# Side-chain swaps in a nanobody against an archaeal editing domain protein

The target was a threonyl-tRNA synthetase editing domain-containing protein from unclassified Candidatus Bathyarchaeota.

Target sequence: MVRISHGKLWPSWQLPPARLTRLPWAVRVKRLSTSHLRRWALRLLLIHASRFWWRIRGPARGLAVKDDPEPEEADLKDVVVCFTAVEKGDGVFHAELVNKAKGEVLKFAERIGCRRVVVYPYAHLSTELARPETALVVLKAFEEALRAEGLVVIRSPFGYYKEFLLHCKGHPLSEAFREIRP

Starting nanobody, numbered sequentially along the chain: QVQLQESGGGLVQAGGSLRLSCTASGRTLGYYSVGWFRQAPGKDREFVAAIGLSGSDTDNAGSVKGRFTISRDNAKNTVYLQMNSLKPEDTAVYYCAAIAGFYGTSEDEYKYWGQGTQVTVSS

Predicted complex (target, then binder):
């Protein structure tokens, strides 16, 4: 989430020419200038699910890099589903971002008492996606980092269209969105 | 698709040992949990042991606890069931089964099944 830049909103009658006057409303509430608004991020949507099922339907069109399609299908109970988008940016921060994302998943998992996690690639969380090669490297590193903390982890294959069913448990702590920046 | 093949069954005297193997082909077992089930003549198939993705997360049925040990070697794409202190009551066809993700103790949770291997324990 872009934060209010210096806590200031622009009144409409003072707005400069179109590019500056068209800063997004979210930036008006939590604003930064365009020259420094975007940093490379991981976006996570965490859902505590009673059931999560997916099945691969076919390869995503136009992707040069993708996982082996294994497992093609999984039907999981009582799991944290971590919908994950990898945004474009400077690759120097991969390890830092993965470490911070790991921390957020650990906190969520501990609060709800669930040690089973799915890393699920989910491009729809972002309009600023990393190249597929970068995304896959980060997703694999994230999976490994979570396992190193003693979580039981499966990663859904990157680069495929999938069916899925999700039954969110719906308790007050069952959903969280996180934007992870360096 | 995962294809599973059991081996290592046979005839053994009570008190003896056998090591069953479950070897996968077509796909790697790296994202699959594996369970062993057995079916004695005239009885329903029952859970014996299961092993998770990491290899350290295991569960055994009470009737075999302390006697059977499940392990996995992902490099060989194989899961093992070491059966010690065998009793005539352990006589059954032993099946390995696989599921993507996390294991359970109910046979209906498992999608892929081997053909089975006979274990006969004589008194």

All structures and changes in binding described here were computed, not measured.

## T28S+A100T

T28S+A100T in the binder was predicted to weaken binding relative to the starting design, which remained the current lead. In CDR1, T28 had only grazed target E70, while A100 in CDR3 had rested against target P71 and A74. The mutant could not be placed reliably. A branched threonine may have crowded the alanine's site, but neither swap was tested alone.

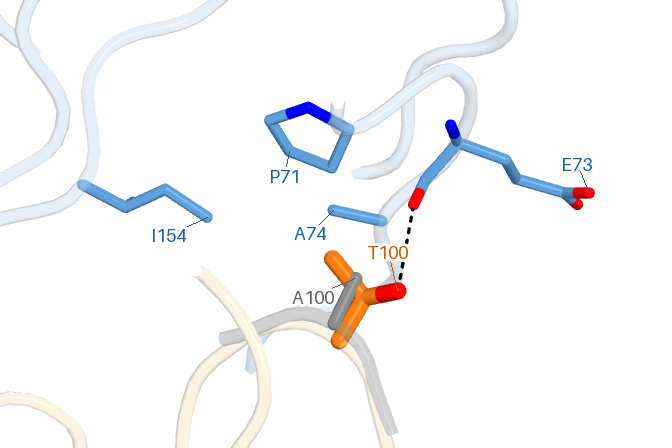
A100T beside target P71, E73, A74 and I154, with the old side chain gray, the new one orange and target residues blue. Dashes in these pictures mark polar contacts in a single prediction; the discussion ignores those that don't recur across predictions.

## R27Q+L53Y

Grafting R27Q+L53Y onto the current lead loosened its predicted grip, and the pair was dropped. R27 in CDR1 had formed salt bridges with target E70 and E72, and L53 in CDR2 had brushed target V153 and I154. Glutamine removed a charge and tyrosine added a bulky ring, but without a trustworthy model of the complex, the cause stayed open.

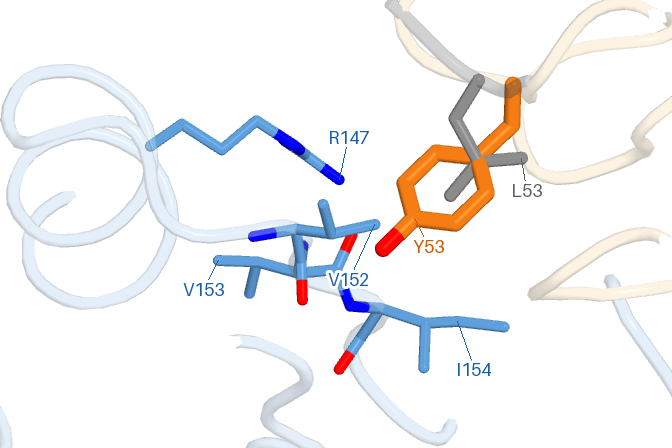
L53Y near target V152, V153 and I154, with the mutant overlaid on the earlier design's pose.

## L53I+G101A+E109D

The L53I+G101A+E109D mutant was predicted to bind far better and became the current lead. Where leucine had made only glancing contact, I53 nestled against target V152 and I154, suggesting that its shape suited this hydrophobic strand. In CDR3, A101 skimmed target D75 and L76 in place of glycine's light contact with L76 and I154, and neither acid at 109 had a steady partner.

Elsewhere, binder Y32 reached target P71, F102 reached target I154, and A100 formed a backbone-to-backbone hydrogen bond with target D75. Closer packing plausibly helped, though no single swap could take the credit.

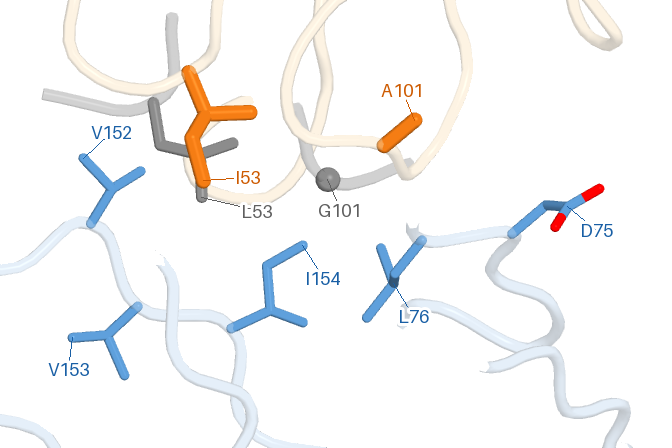
L53I and G101A with target D75, L76, V152, V153 and I154.

## R27K+Y31L+F102I

The predicted change in binding for R27K+Y31L+F102I was a large decrease, so the current lead stood. Binder R27 had paired with target E70, and Y31 in CDR1 had lain against target E70, P71, E143 and I154, hydrogen bonding to E143. Binder F102 had covered target L76, V79, R116, V152 and I154. No dependable pose emerged, but replacing both rings with smaller side chains may have sacrificed too much contact surface.

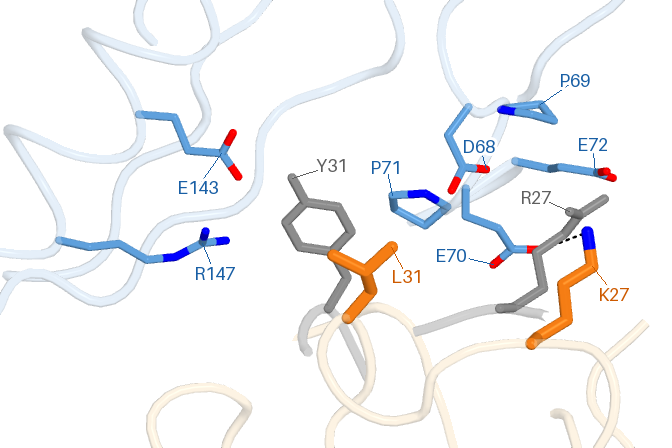
Y31L and R27K near target E70, P71, E72 and E143.

## A101G+G104E

Relative to the current lead, A101G+G104E strengthened the modelled association, and both swaps were kept. Restoring glycine at binder position 101 merely traded a light touch on target D75 for one on I154. At 104 in CDR3, where glycine had had no partner, glutamate formed a salt bridge with target R116.

Binder Y103 also gained a backbone hydrogen bond to that arginine, and D109 paired with target K77, although Y31 let go of target E143 and I154. Matching acids to these basic residues offered a reasonable explanation, but the restored glycine may also have helped the loop settle.

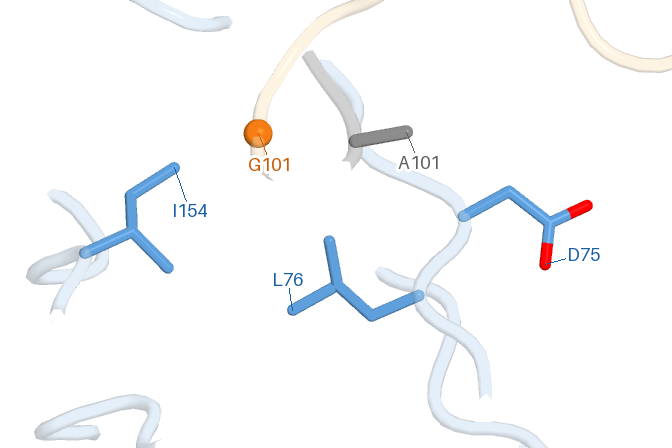
A101G beside target D75, L76 and I154.

## Y31R+G101I

The Y31R+G101I mutant was expected to bind far less avidly than the current lead and was discarded. Binder Y31 had hydrogen bonded to target D68 and leaned on E70 and P71. Arginine kept that packing, reached target I154 and bonded to the E70 backbone, but brought its positive charge close to target R155.

Binder I101 pressed against target W54, P71, L76 and I154, far more than glycine had, while F102 lost target I154. Repulsion and crowding may have outweighed the added contact.

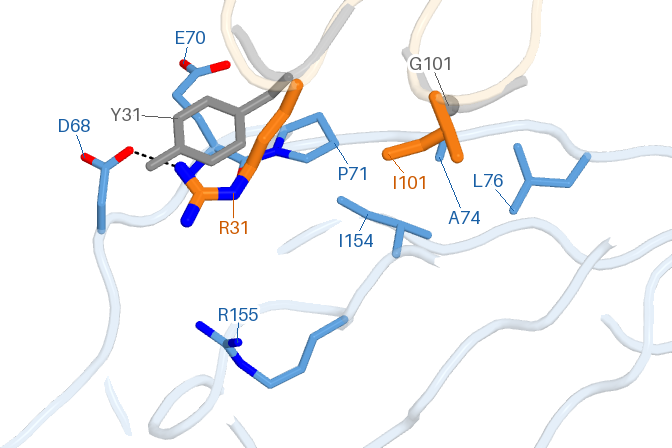
Y31R and G101I among target D68, E70, P71, L76, I154 and R155.

## R27K+Y31W+Y32F

R27K+Y31W+Y32F in the binder was predicted to weaken binding greatly, and none was retained. K27 failed to reproduce arginine's salt bridges with target E70 and E72. W31 still lay against target E70 and P71 but lost the hydrogen bond to D68, and F32 in CDR1, lacking a hydroxyl, lost the one to E70.

Binder F102 picked up target V118, but A100 left target P71 and A74, and K111 in CDR3 parted from target E73. Shedding so many polar links together probably unsettled this side of the interface.

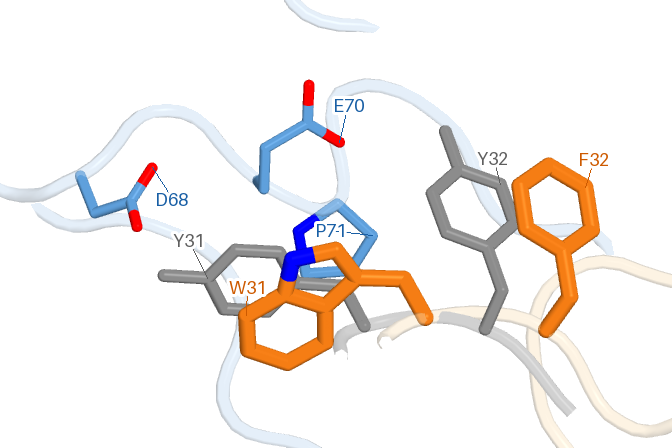
Y31W and Y32F with target D68, E70 and P71.

## R27L+G30I

Grafting R27L+G30I onto the current lead improved its predicted grip, and this mutant took over. L27 gave up the salt bridges to target E70 and E72 and only grazed E70, while I30 in CDR1, like the glycine before it, had no steady contact.

The gains lay elsewhere: binder T28 hydrogen bonded to target E70, including through the backbone, and I53 settled against target V152. The swaps may have reshaped CDR1 so that threonine could engage the acid. Exposed salt bridges often contribute little because they compete with water, and those of R27 proved dispensable here.

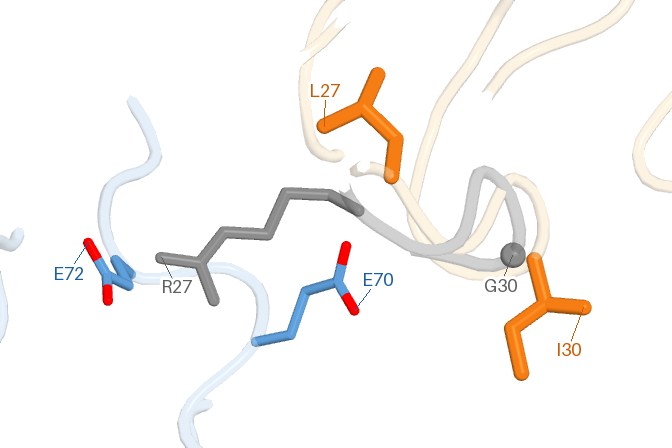
R27L and G30I with target E70 and E72.

## L27I+E104P+D109E

The L27I+E104P+D109E mutant was computed to bind worse, leaving the current lead in place. Binder I27 sat more firmly on target E70 than leucine had, but T28 lost its hydrogen bonds there, and Y31 shifted from target E70 toward E143 and I154. P104 could not pair with target R116, and E109 no longer held target K77. The lost polar links probably outweighed the new packing.

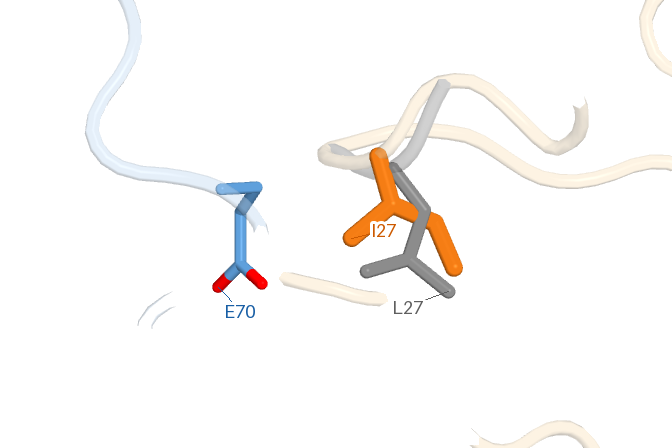
L27I beside target E70, with the previous binder overlaid on the new pose.

## G26R+D57V+G101M

For G26R+D57V+G101M, the computed change in binding was a steep drop, and the mutant was set aside. R26 in CDR1 grazed target E70 just as glycine had, and V57 in CDR2 lost aspartate's faint contact with target V152. Binder M101 lay against target D75, while Y103 and E104 both released target R116.

Binder I30 gained target R147, and Y31 moved from target E70 to E143, apparently without compensating. Methionine's bulk may have displaced CDR3.

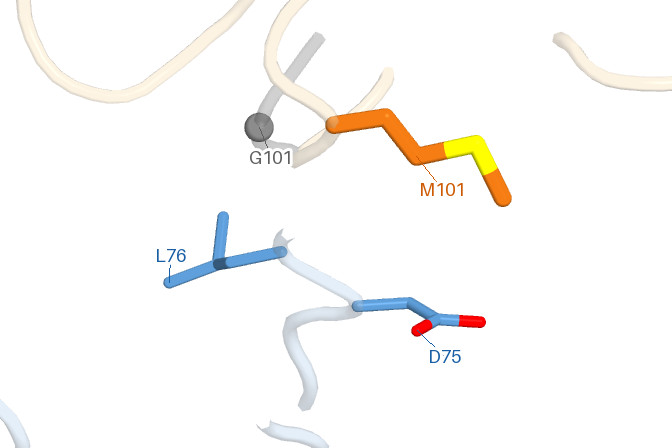
G101M near target D75 and L76, with the previous binder superimposed on the new pose.

## G26E+D109W

Compared with the current lead, G26E+D109W sharply weakened the predicted association and was not adopted. Binder E26, like glycine, only skimmed target E70, though it put an acid near an acid. W109 rested against target K77 in place of aspartate's salt bridge, and binder E104 picked up that lysine. Either swap could have been costly, and the contacts did not fully explain so large a loss.

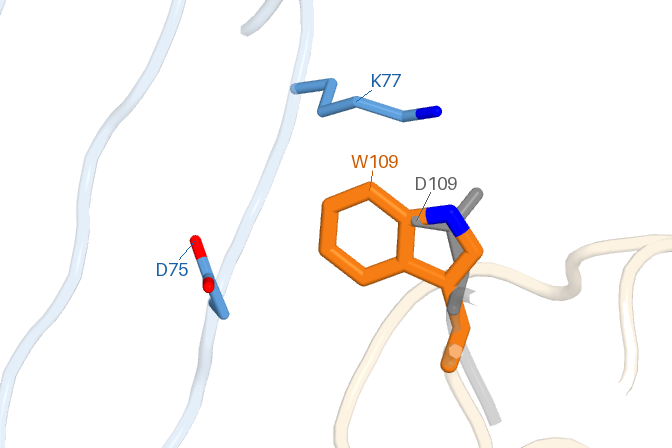
D109W next to target D75 and K77.

## D57E+G101V+D109F

The D57E+G101V+D109F mutant was expected to bind much less tightly than the current lead, which was retained. Binder E57 lost the slight contact with target V152, and F109 abandoned the salt bridge to target K77. V101 only brushed target D75 and L76, yet binder Y103 and E104 again came off target R116. Like isoleucine and methionine, valine at 101 coincided with losses farther along CDR3, suggesting little tolerance for bulk.

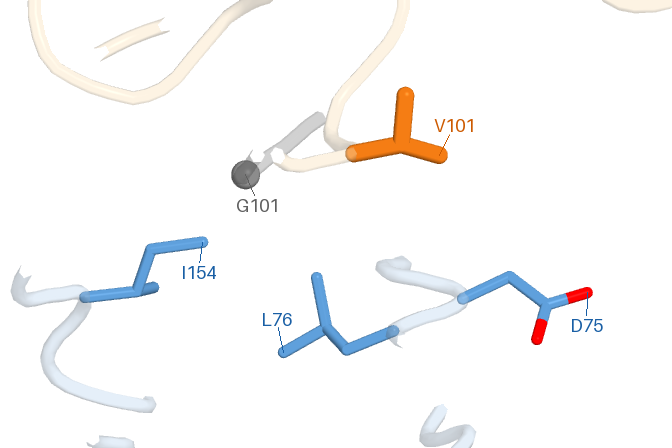
G101V with target D75, L76 and I154.

## I53L+F102Y

I53L+F102Y in the binder was predicted to weaken binding substantially, and the pair was rejected. L53 kept isoleucine's contacts with target V152 and I154. Y102 held target L76 and R116 and reached K77, but lost V79, V152 and I154.

Binder A100 also left target A74, and Y103 lost its bond to target R116, while CDR1 shifted toward target E143 and R147. The contacts pointed toward the added hydroxyl, which would be costly to bury among hydrophobic side chains.

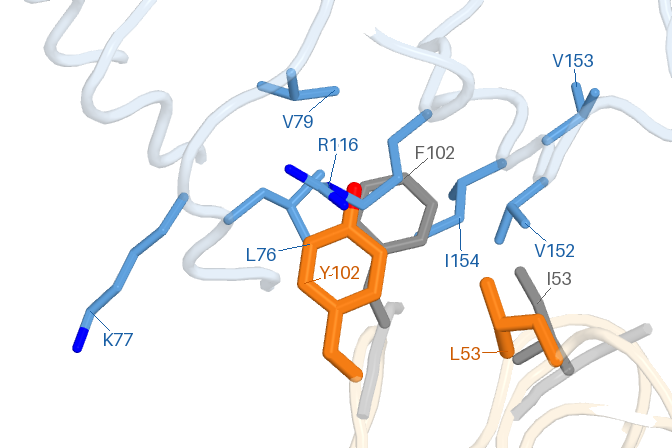
F102Y and I53L among target L76, K77, V79, R116, V152 and I154.

## I53L+E104S+D109E

Grafting I53L+E104S+D109E onto the current lead greatly loosened its modelled grip, so the swaps were dropped. Binder L53 kept target I154 but lost V152. Short, uncharged S104 made no steady contact, and both the salt bridge and binder Y103's hydrogen bond to target R116 disappeared. E109 preserved the pairing with target K77 this time, making the other swaps the likelier causes.

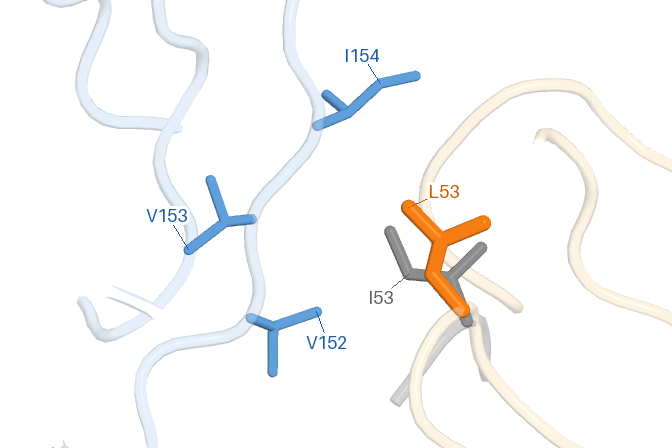
I53L beside target V152, V153 and I154.

## L27F+K111R

The L27F+K111R mutant was predicted to bind far worse and went no further. Binder F27 grazed target E70 as leucine had, and R111 maintained lysine's salt bridge with target E73. The only visible loss was binder I53's contact with target V152, too little to explain the outcome.

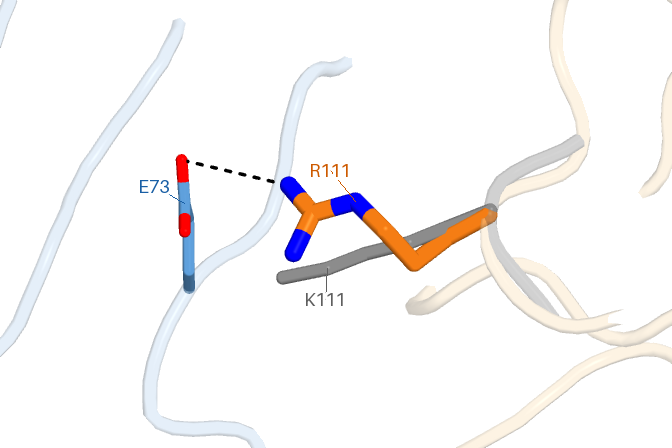
K111R with target E73.

## L27Y+Y32L+F102G

The predicted effect of L27Y+Y32L+F102G was a large fall in binding, and the current lead was unchanged. Binder L27 had skimmed target E70, and Y32 had leaned on it. Glycine at 102 removed the ring spanning target L76, V79, R116, V152 and I154. Leaving that patch bare was a plausible cause, but the mutant had no reliable pose against which to check it.

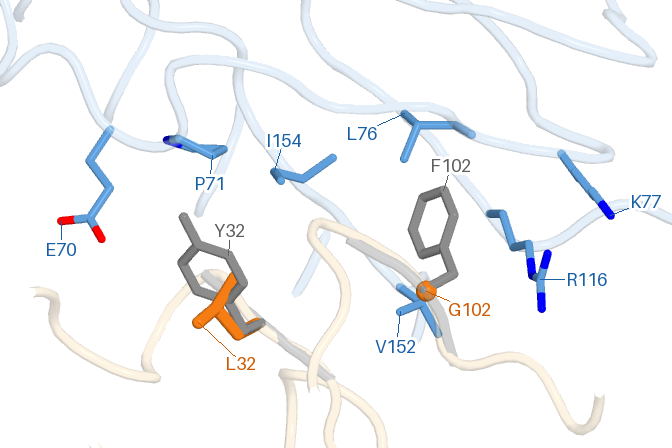
F102G and Y32L near target E70, L76, R116, V152 and I154, with the mutant overlaid on the earlier design's pose.

## F102M+Y103F

Relative to the current lead, F102M+Y103F greatly weakened the computed association and was not kept. Binder M102 touched target L76 and R116 but missed V79, V152 and I154, suggesting that a flexible chain could not replace the broad ring. F103 lost the backbone hydrogen bond to target R116, and binder E104 lost its salt bridge. New contacts from binder Y31 to target E143 and I154 apparently did not make up for this.

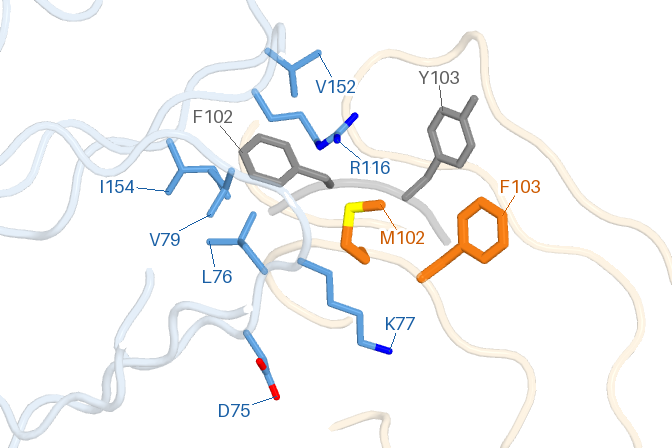
F102M and Y103F among target L76, V79, R116, V152 and I154.

## What the predictions favored

The best design carried R27L+G30I+L53I+G104E+E109D. It had a confidently modelled interface and was predicted to bind far better than the starting nanobody.

Final sequence: QVQLQESGGGLVQAGGSLRLSCTASGLTLIYYSVGWFRQAPGKDREFVAAIGISGSDTDNAGSVKGRFTISRDNAKNTVYLQMNSLKPEDTAVYYCAAIAGFYETSEDDYKYWGQGTQVTVSS

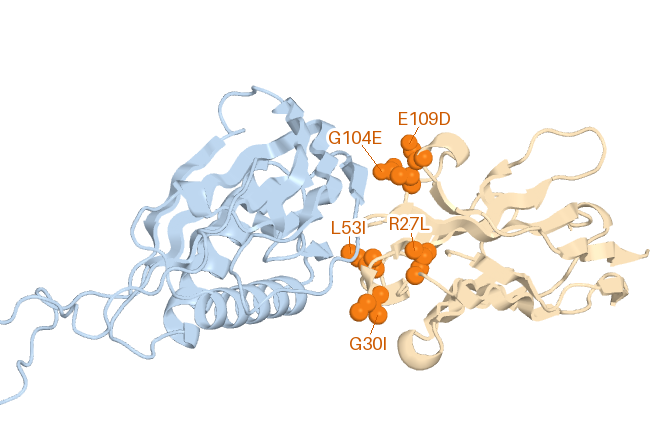
The final complex, with the target pale blue, the binder pale orange and side chains differing from the start as orange spheres.

The predictions favored hydrophobic cover for the target's strands: phenylalanine at binder position 102 across L76, V79, R116, V152 and I154, and isoleucine at 53 against V152 and I154. Small residues suited the neighboring positions, with alanine at 100 against target P71 and A74, and glycine or alanine at 101.

Around that core, they favored complementary charges: binder E104 with target R116, supported by Y103's backbone hydrogen bond, binder D109 with target K77, and binder K111 with target E73. At the target's E70 and P71 loop, they favored hydrogen bonds from binder T28 and packing from tyrosines at 31 and 32, with no need for a positive charge at 27.

Since swaps always came in groups, these preferences remained inferences. The predictions argued against replacing binder F102 or the CDR1 tyrosines, adding bulk at 101, removing the acids at 104 and 109, or placing a positive charge near target R155.